# Nanobody designs against a SnoaL-like domain-containing protein

Target, a SnoaL-like domain-containing protein from Sphingobacterium: MKPTVPTYCGNSPKMQLIADFNLAFAAGDIQKVLSYVHDDIQWEMLGDQIITGHEAIAAFIKEHANLQVVSWEVEDILSHGRLGSARGTVQLDKQTIYFADFYTFTSTAANAKIKKIKTLAISKTLQKGILPGF

Starting nanobody, numbered sequentially rather than by an antibody scheme: QVQLQESGGGLVQAGGSLRLSCKASGITDSVNRRTWYRQAPGKERELVALIHRNGDTETVDSVKGRFTISRDNVQNTVYLEMNNLKPEDTAVYYCNAKEFMVPRQYWGQGTQVTVSS

The predicted pose of the binder on its target:
């Protein structure tokens, strides 16, 4: 699986950081992922769970290492001040996950770390009777 | 549709053993966690043990050393081995399956475990 990000992210240090974070995450590169996030990182998956700190992030990546990801596309990366966003699509064999991430950085500085992430996600599963040509 | 069915509950004497099973059908690609919960009369549902997609397990302190969660991927079945049972383990035991990243989970109907003194 080869993850993708938009080519324009070099226009902003925070957009490039978000792109690099997502590429590292999709690759399962724990050390690189942790290099972008604050020690007190809080990742809220809305309606699901909150994971806090480096150890929890590492465990989360390890837990999902066996998912068979067909593609991981990150799109519409934006930033403004201490805030950022990305959305995208994770394609599995029989499911598609659509996500939107919202980032809060520790400061407006170019090298600021991610302090908070809030994620909204939904999925679509192939179901009996939902095929082209009904 | 993911469907979960518990079995293996029943009446057992204190100090005895039971093995609960949770057979799943319709398991989706994104199911990443299978969990046993229990709910005693007049109490809130509580987590007992879980198994991650990668095979790692977690068990709450009150049953650690007595209960073991395991999985058979061929049968799509998760087990809870319960040893040295105590009257305080009396509860309805529920299995649960949770999807990666999205707020979607599935519950079985529950199976009664009763431990007599």
């Amino acid at each position: 699986m080869k993850p993708t990000v938009p080519t324009y992210c070099g226009n902003s240090p925070k957009m490039q950081l978000i792109a690099d974070f997502n590429l590292a995450f999709a690759a399962g590169d724990i050390q690189k992922v942790l290099s972008y996030v604050h020690d007190d990182i809080q990742w809220e998956m809305l309606g699901d769970q909150i994971i806090t700190g480096h150890e929890a992030i590492a465990a989360f990546i390890k837990e999902h290492a066996n998912l068979q990801v067909v593609s991981w596309e990150v799109e519409d990366i934006l930033s403004h001040g201490r805030l950022g966003s990305a959305r995208g699509t994770v394609q599995l064999d029989k499911q598609t996950i659509y996500f939107a991430d919202f980032y809060t950085f520790t400061s407006t500085a170019a090298n600021a770390k991610i302090k908070k992430i809030k994620t909204l996600a939904i999925s679509k599963t192939l179901q009996k009777g939902i095929l082209p040509g009904f | 549709q993911v469907q979960l069915q518990e079995s293996g509950g029943g009446l057992v004497q204190a100090g005895g053993s039971l093995r609960l099973s949770c057979k799943a059908s319709g398991i989706t690609d994104s199911v990443n966690r299978r969990t046993w919960y229990r709910q005693a009369p007049g109490k809130e549902r509580e987590l007992v043990a879980l198994i991650h997609r990668n095979g790692d397990t977690e068990t709450v302190d009150s049953v650690k050393g007595r209960f073991t969660i395991s999985r058979d991927n061929v049968q799509n079945t998760v087990y809870l081995e319960m040893n040295n049972l105590k009257p305080e383990d009396t509860a309805v035991y529920y299995c649960n399956a949770k999807e990666f990243m999205v707020p979607r989970q599935y519950w079985g109907q529950g199976t009664q475990v009763t431990v007599s003194s």

All structures and binding outcomes here are predictions from modeled interfaces, not measurements.

## 1. p.Asn32Lys + p.Pro103Arg

With p.Asn32Lys in CDR1 and p.Pro103Arg in CDR3, the nanobody underperformed the starting design in silico. Asn32 had hydrogen-bonded to target Glu63 and His64, while Pro103 had rested against target Gly47 and Asp48. Although both new positive charges might have suited these acidic neighbors, no reliable binding pose emerged, and neither change could be blamed individually.

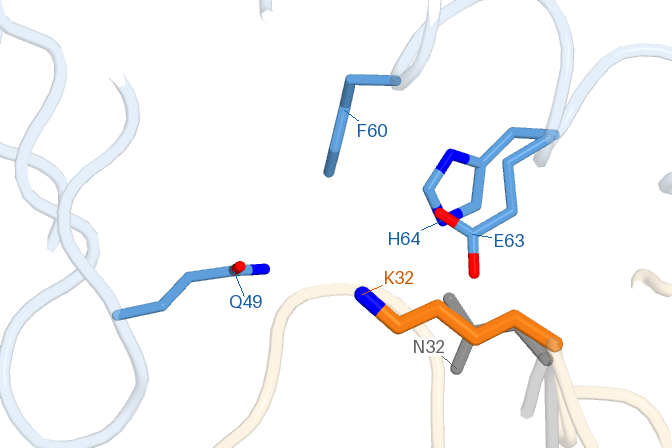
The p.Asn32Lys change near target Phe60, Glu63 and His64, with the old side chain gray, the new one orange and target residues blue. Here and below, any dashes link polar atoms that lie close in one sampled model; only those that persist from model to model count as bonds in the text.

## 2. p.His52Tyr

The CDR2 change p.His52Tyr scored about level with the starting design, which remained the running best. His52 had both packed against and hydrogen-bonded to target Glu63. Tyrosine kept only the packing, suggesting that the hydrogen bond contributed little.

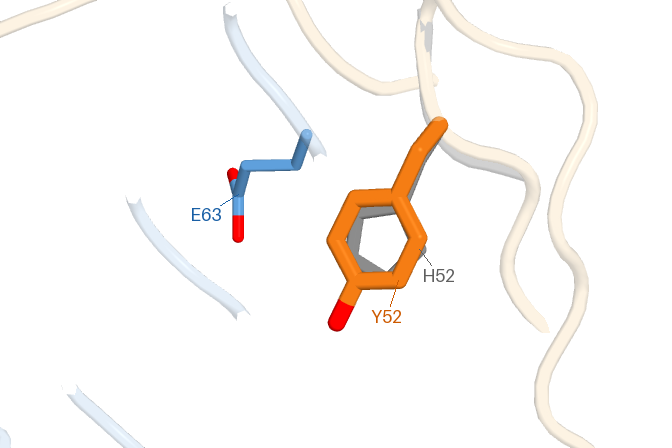
The p.His52Tyr change beside target Glu63.

## 3. p.Pro103Tyr

Predicted binding was weaker with p.Pro103Tyr in CDR3. Proline had lain against target Gly47 and Asp48, whereas the tyrosine design could not be placed with confidence. Proline is compact and restricts the backbone, so its replacement may have crowded the target loop or disturbed the shape of CDR3.

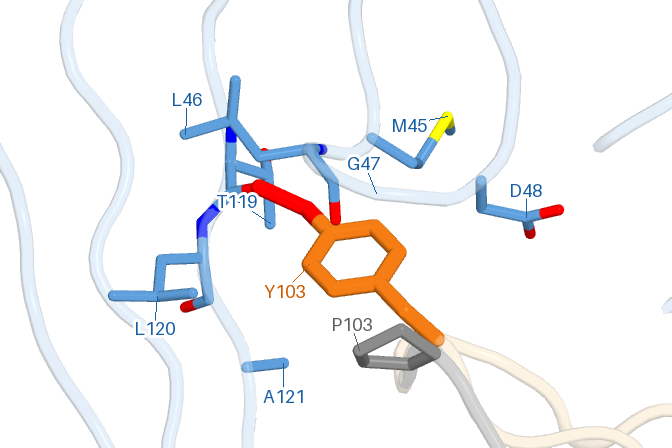
The p.Pro103Tyr change near target Leu46, Gly47 and Asp48.

## 4. p.Phe100Trp

The CDR3 change p.Phe100Trp outperformed the starting design in silico and became the running best. Phe100 had packed among target Phe60, His64, Leu67 and Ile97. Tryptophan preserved these contacts and also reached target Trp72. Its larger ring system probably filled this mostly hydrophobic pocket more completely.

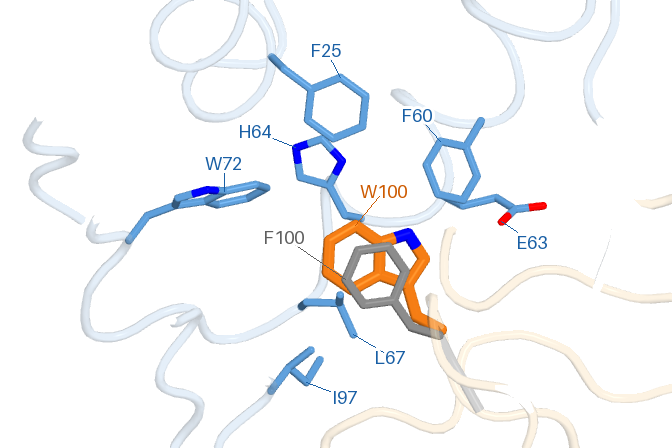
The p.Phe100Trp change among target Phe60, His64, Leu67, Trp72 and Ile97.

## 5. p.His52Tyr

Repeated with Trp100 in place, p.His52Tyr left computed binding essentially unchanged and was not kept. Histidine and tyrosine both packed against target Glu63 in this background. The salt bridge from nanobody Arg33 to that glutamate disappeared, but at no evident net cost.

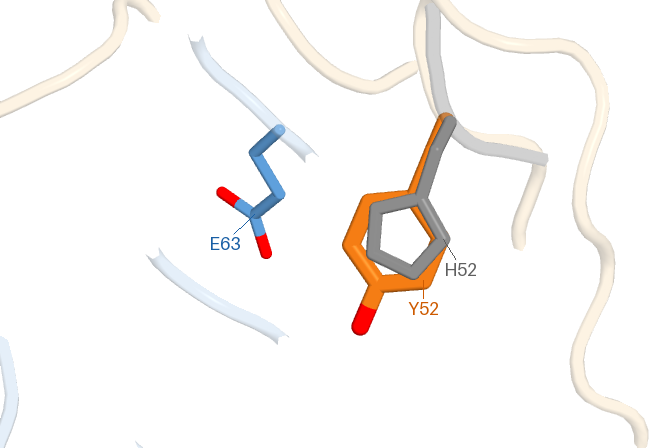
The p.His52Tyr change and target Glu63.

## 6. p.Lys98Asn

Computed binding went down sharply with p.Lys98Asn in CDR3. Lys98 had formed a salt bridge with target Asp48, and without it the model found no dependable pose. Asparagine is shorter and uncharged, so the loss suggested that this ion pair helped to anchor the loop.

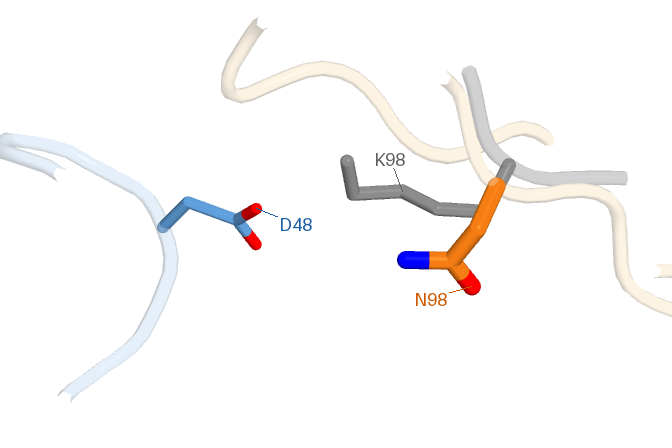
The p.Lys98Asn change opposite target Asp48.

## 7. p.Val102His

A design carrying p.Val102His in CDR3 scored far below the running best. Val102 had packed against Ala121 and Ile122 on a target strand. With histidine the pose became uncertain, perhaps because its ring was too bulky for a space that had accommodated a small, branched side chain.

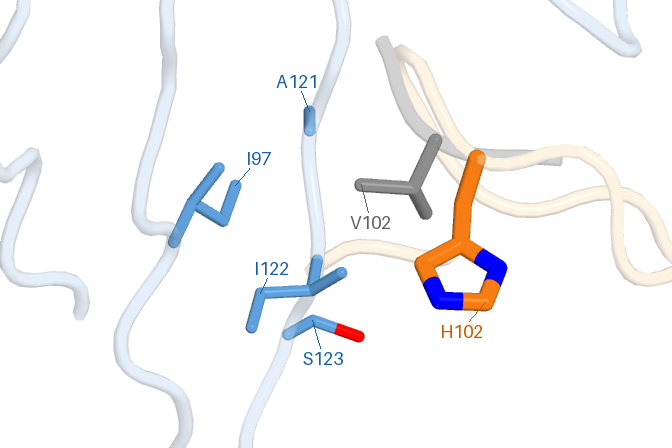
The p.Val102His change near target Ala121, Ile122 and Ser123.

## 8. p.Asn32Val + p.Val102Thr

Combining p.Asn32Val in CDR1 with p.Val102Thr in CDR3 made predicted binding stronger, and both changes entered the running best. Val32 exchanged the asparagine's hydrogen bond to target Glu63 for packing against Glu63 and Leu67. Thr102, similar in shape to valine, maintained contact with target Ala121 and Ile122. Added nonpolar contact at position 32 was a plausible explanation, but neither change was tested alone.

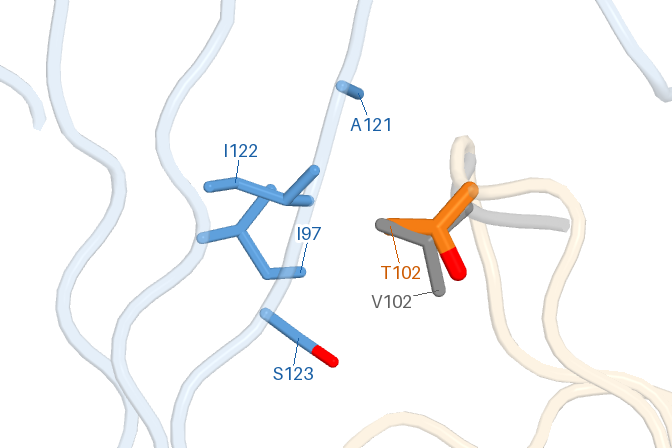
The p.Val102Thr change beside target Ala121 and Ile122.

## 9. p.Thr28Tyr + p.Trp100Arg

The pair p.Thr28Tyr in CDR1 and p.Trp100Arg in CDR3 underperformed the running best by a wide margin in silico. Thr28 had hydrogen-bonded to target Gln95, and Trp100 was by now nestled among target His64, Leu67, Trp72, Val90 and Ile97. The altered design had no convincing pose. Burying a charge in that pocket would probably have been costly, although the tyrosine could also have contributed.

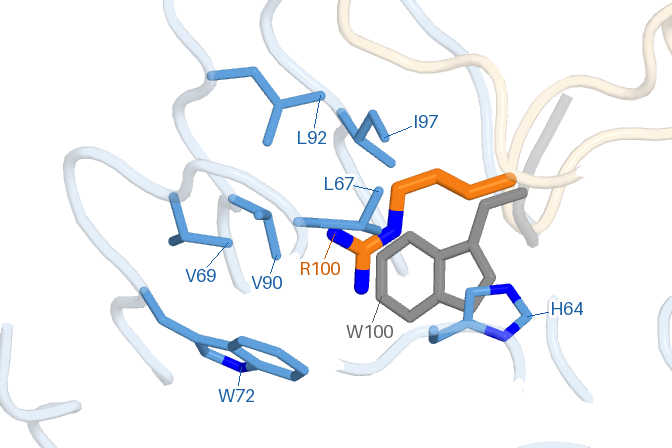
The p.Trp100Arg change among target His64, Leu67, Trp72, Val90 and Ile97.

## 10. p.Ser30Trp

Predicted binding was much weaker after p.Ser30Trp in CDR1. Ser30 had hydrogen-bonded to target Gln95 through both its backbone and its side chain. Tryptophan still hydrogen-bonded to Gln95 and packed against target Leu92, Lys94 and Gln95, but the backbone bond was gone. Nanobody Thr28 also lost its hold on Gln95, and Asp29 its contact with Leu92. The large ring apparently displaced CDR1, a cost that extra packing from CDR3 did not repay.

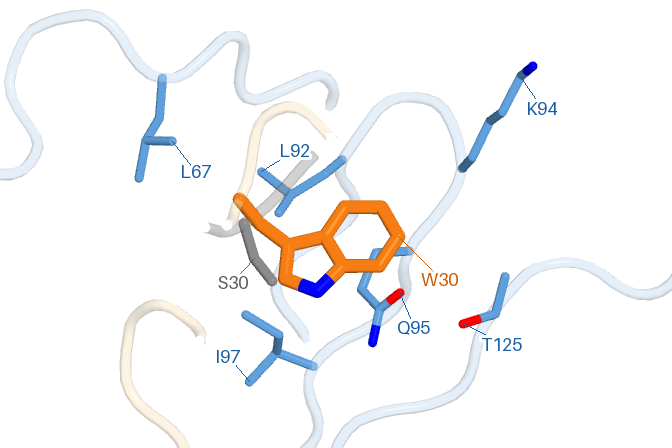
The p.Ser30Trp change near target Leu92, Lys94 and Gln95.

## 11. p.Lys98Asp

Reversing a CDR3 charge with p.Lys98Asp sent computed binding far down. The salt bridge to target Asp48 gave way to two negative charges close together, and nanobody Arg104 lost its hydrogen bond to target Ser123. Together with the asparagine result, this pointed to a need for positive charge at position 98.

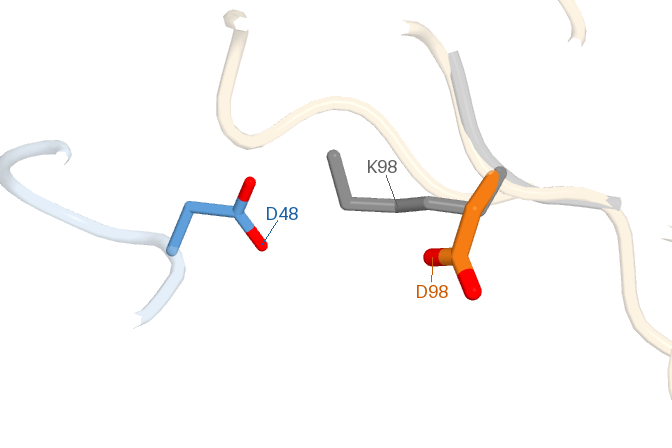
The p.Lys98Asp change opposite target Asp48.

## 12. p.Ser30Arg + p.Arg104Ser

With p.Ser30Arg in CDR1 and p.Arg104Ser in CDR3, the design scored far below the running best and could not be positioned reliably. Ser30 had hydrogen-bonded to target Gln95, and Arg104 to target Ser123. Arginine may have been too large at position 30, as tryptophan seemed to be, or serine too short at position 104; the design did not separate these possibilities.

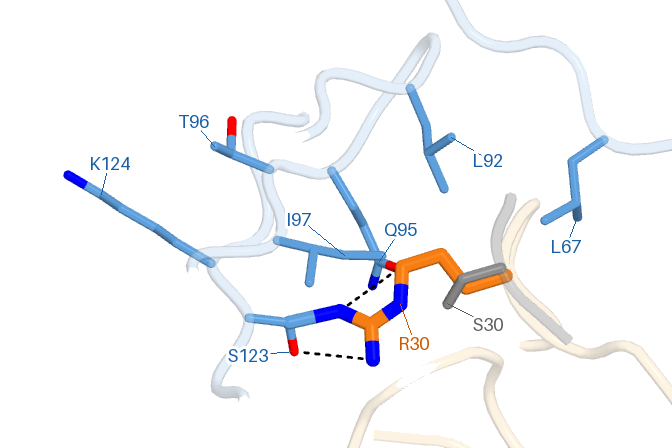
The p.Ser30Arg change near target Leu92, Gln95 and Ile97.

## 13. p.Glu99Asp

The CDR3 change p.Glu99Asp greatly weakened predicted binding. Glu99 had linked target Gln95 and Ser123 through hydrogen bonds, but aspartate, shorter by one methylene group, only grazed them. CDR1 loosened too: Asp29 stopped packing against target Lys94, Ser30 lost its backbone bond to Gln95, and Val32 parted from target Leu67. Since the charge was unchanged, reach appeared to be decisive.

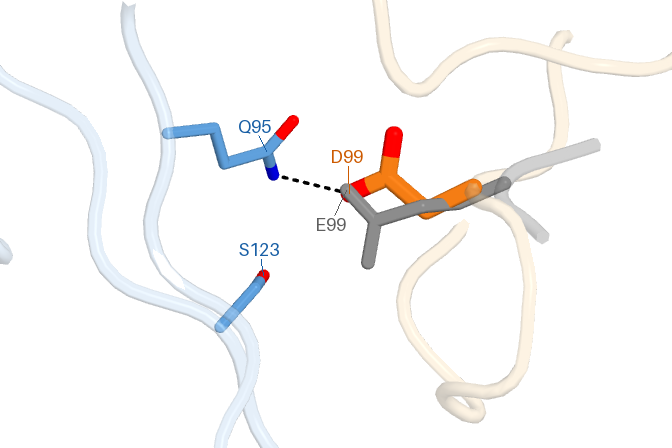
The p.Glu99Asp change beside target Gln95 and Ser123.

## 14. p.Lys98His + p.Pro103His

Two CDR3 changes, p.Lys98His and p.Pro103His, together drove computed binding far down, leaving no trustworthy pose. They removed the lysine paired with target Asp48 and the proline lying against Gly47 and Asp48. Histidine, mostly uncharged at neutral pH, was unlikely to replace the salt bridge. Other substitutions at each position had already scored lower alone, so either could have contributed.

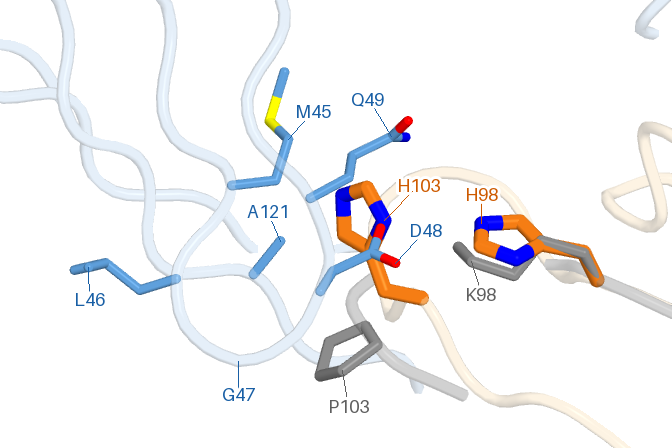
The p.Lys98His and p.Pro103His changes, laid onto the earlier design's pose, near target Gly47, Asp48 and Gln49.

## 15. p.Arg53Trp + p.Pro103Thr

The design joining p.Arg53Trp in CDR2 to p.Pro103Thr in CDR3 underperformed heavily in silico. Arg53 had hydrogen-bonded to the backbone of target Asn66 and packed against Asn66 and Leu67; tryptophan retained only the Asn66 packing. Thr103 still touched target Gly47 but, unlike proline, missed Asp48. Both sites lost contacts, so their shares of the decline remained unknown.

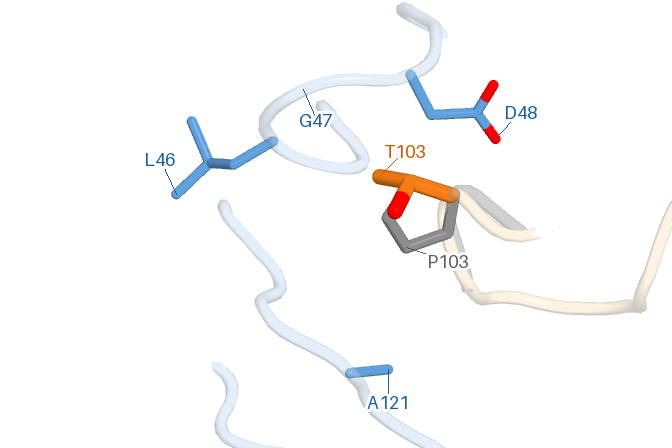
The p.Pro103Thr change near target Gly47 and Asp48.

## 16. p.Asn54His

With p.Asn54His in CDR2, the design scored above the running best and replaced it. Asn54 had only brushed target Asn66, whereas histidine packed against Lys62 on a target helix. In CDR1, Ile27 gained packing against target Lys94, Gln95 and Thr125, while Thr28 let go of Gln95. The gain could have come from the ring resting on the lysine, from this distant adjustment, or from both.

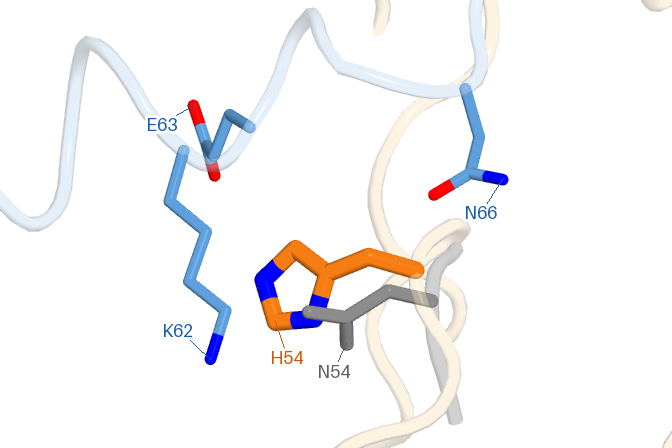
The p.Asn54His change near target Lys62, Glu63 and Asn66.

## The best design and what the target favored

The best design carried p.Asn32Val + p.Asn54His + p.Phe100Trp + p.Val102Thr. Its modeled interface was confident, and its predicted binding was far stronger than at the start.

Final sequence: QVQLQESGGGLVQAGGSLRLSCKASGITDSVVRRTWYRQAPGKERELVALIHRHGDTETVDSVKGRFTISRDNVQNTVYLEMNNLKPEDTAVYYCNAKEWMTPRQYWGQGTQVTVSS

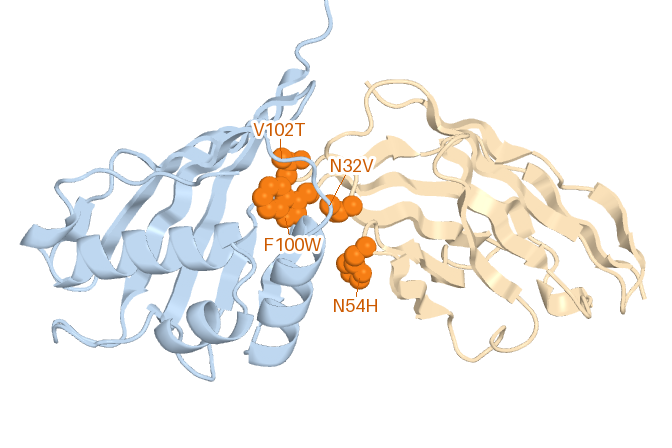
The whole final complex, with the target pale blue, the nanobody pale orange and side chains that differ from the start shown as orange spheres.

In CDR3, the predictions favored a large aromatic at position 100, where tryptophan finally packed among target Phe25, His64, Leu67, Trp72, Val90 and Ile97. They also favored positively charged Lys98 opposite target Asp48, and Glu99 for its reach to target Gln95 and Ser123. Position 102 suited a small, branched residue against target Ala121 and Ile122, and position 103 suited proline against Gly47.

In CDR1, the predictions favored a small Ser30 hydrogen-bonded to target Gln95. In CDR2, they favored His54 against target Lys62, while position 52 accepted histidine or tyrosine. Nonpolar Val32 near target Leu67, and the hydrogen-bonding Arg53 and Arg104, belonged to the best design but were never assessed in isolation.

The changes to avoid, according to the predictions, were bulky residues at positions 30, 102 and 103, loss or reversal of the charge at 98, a shorter acid at 99 and, probably, a charge in the pocket around position 100.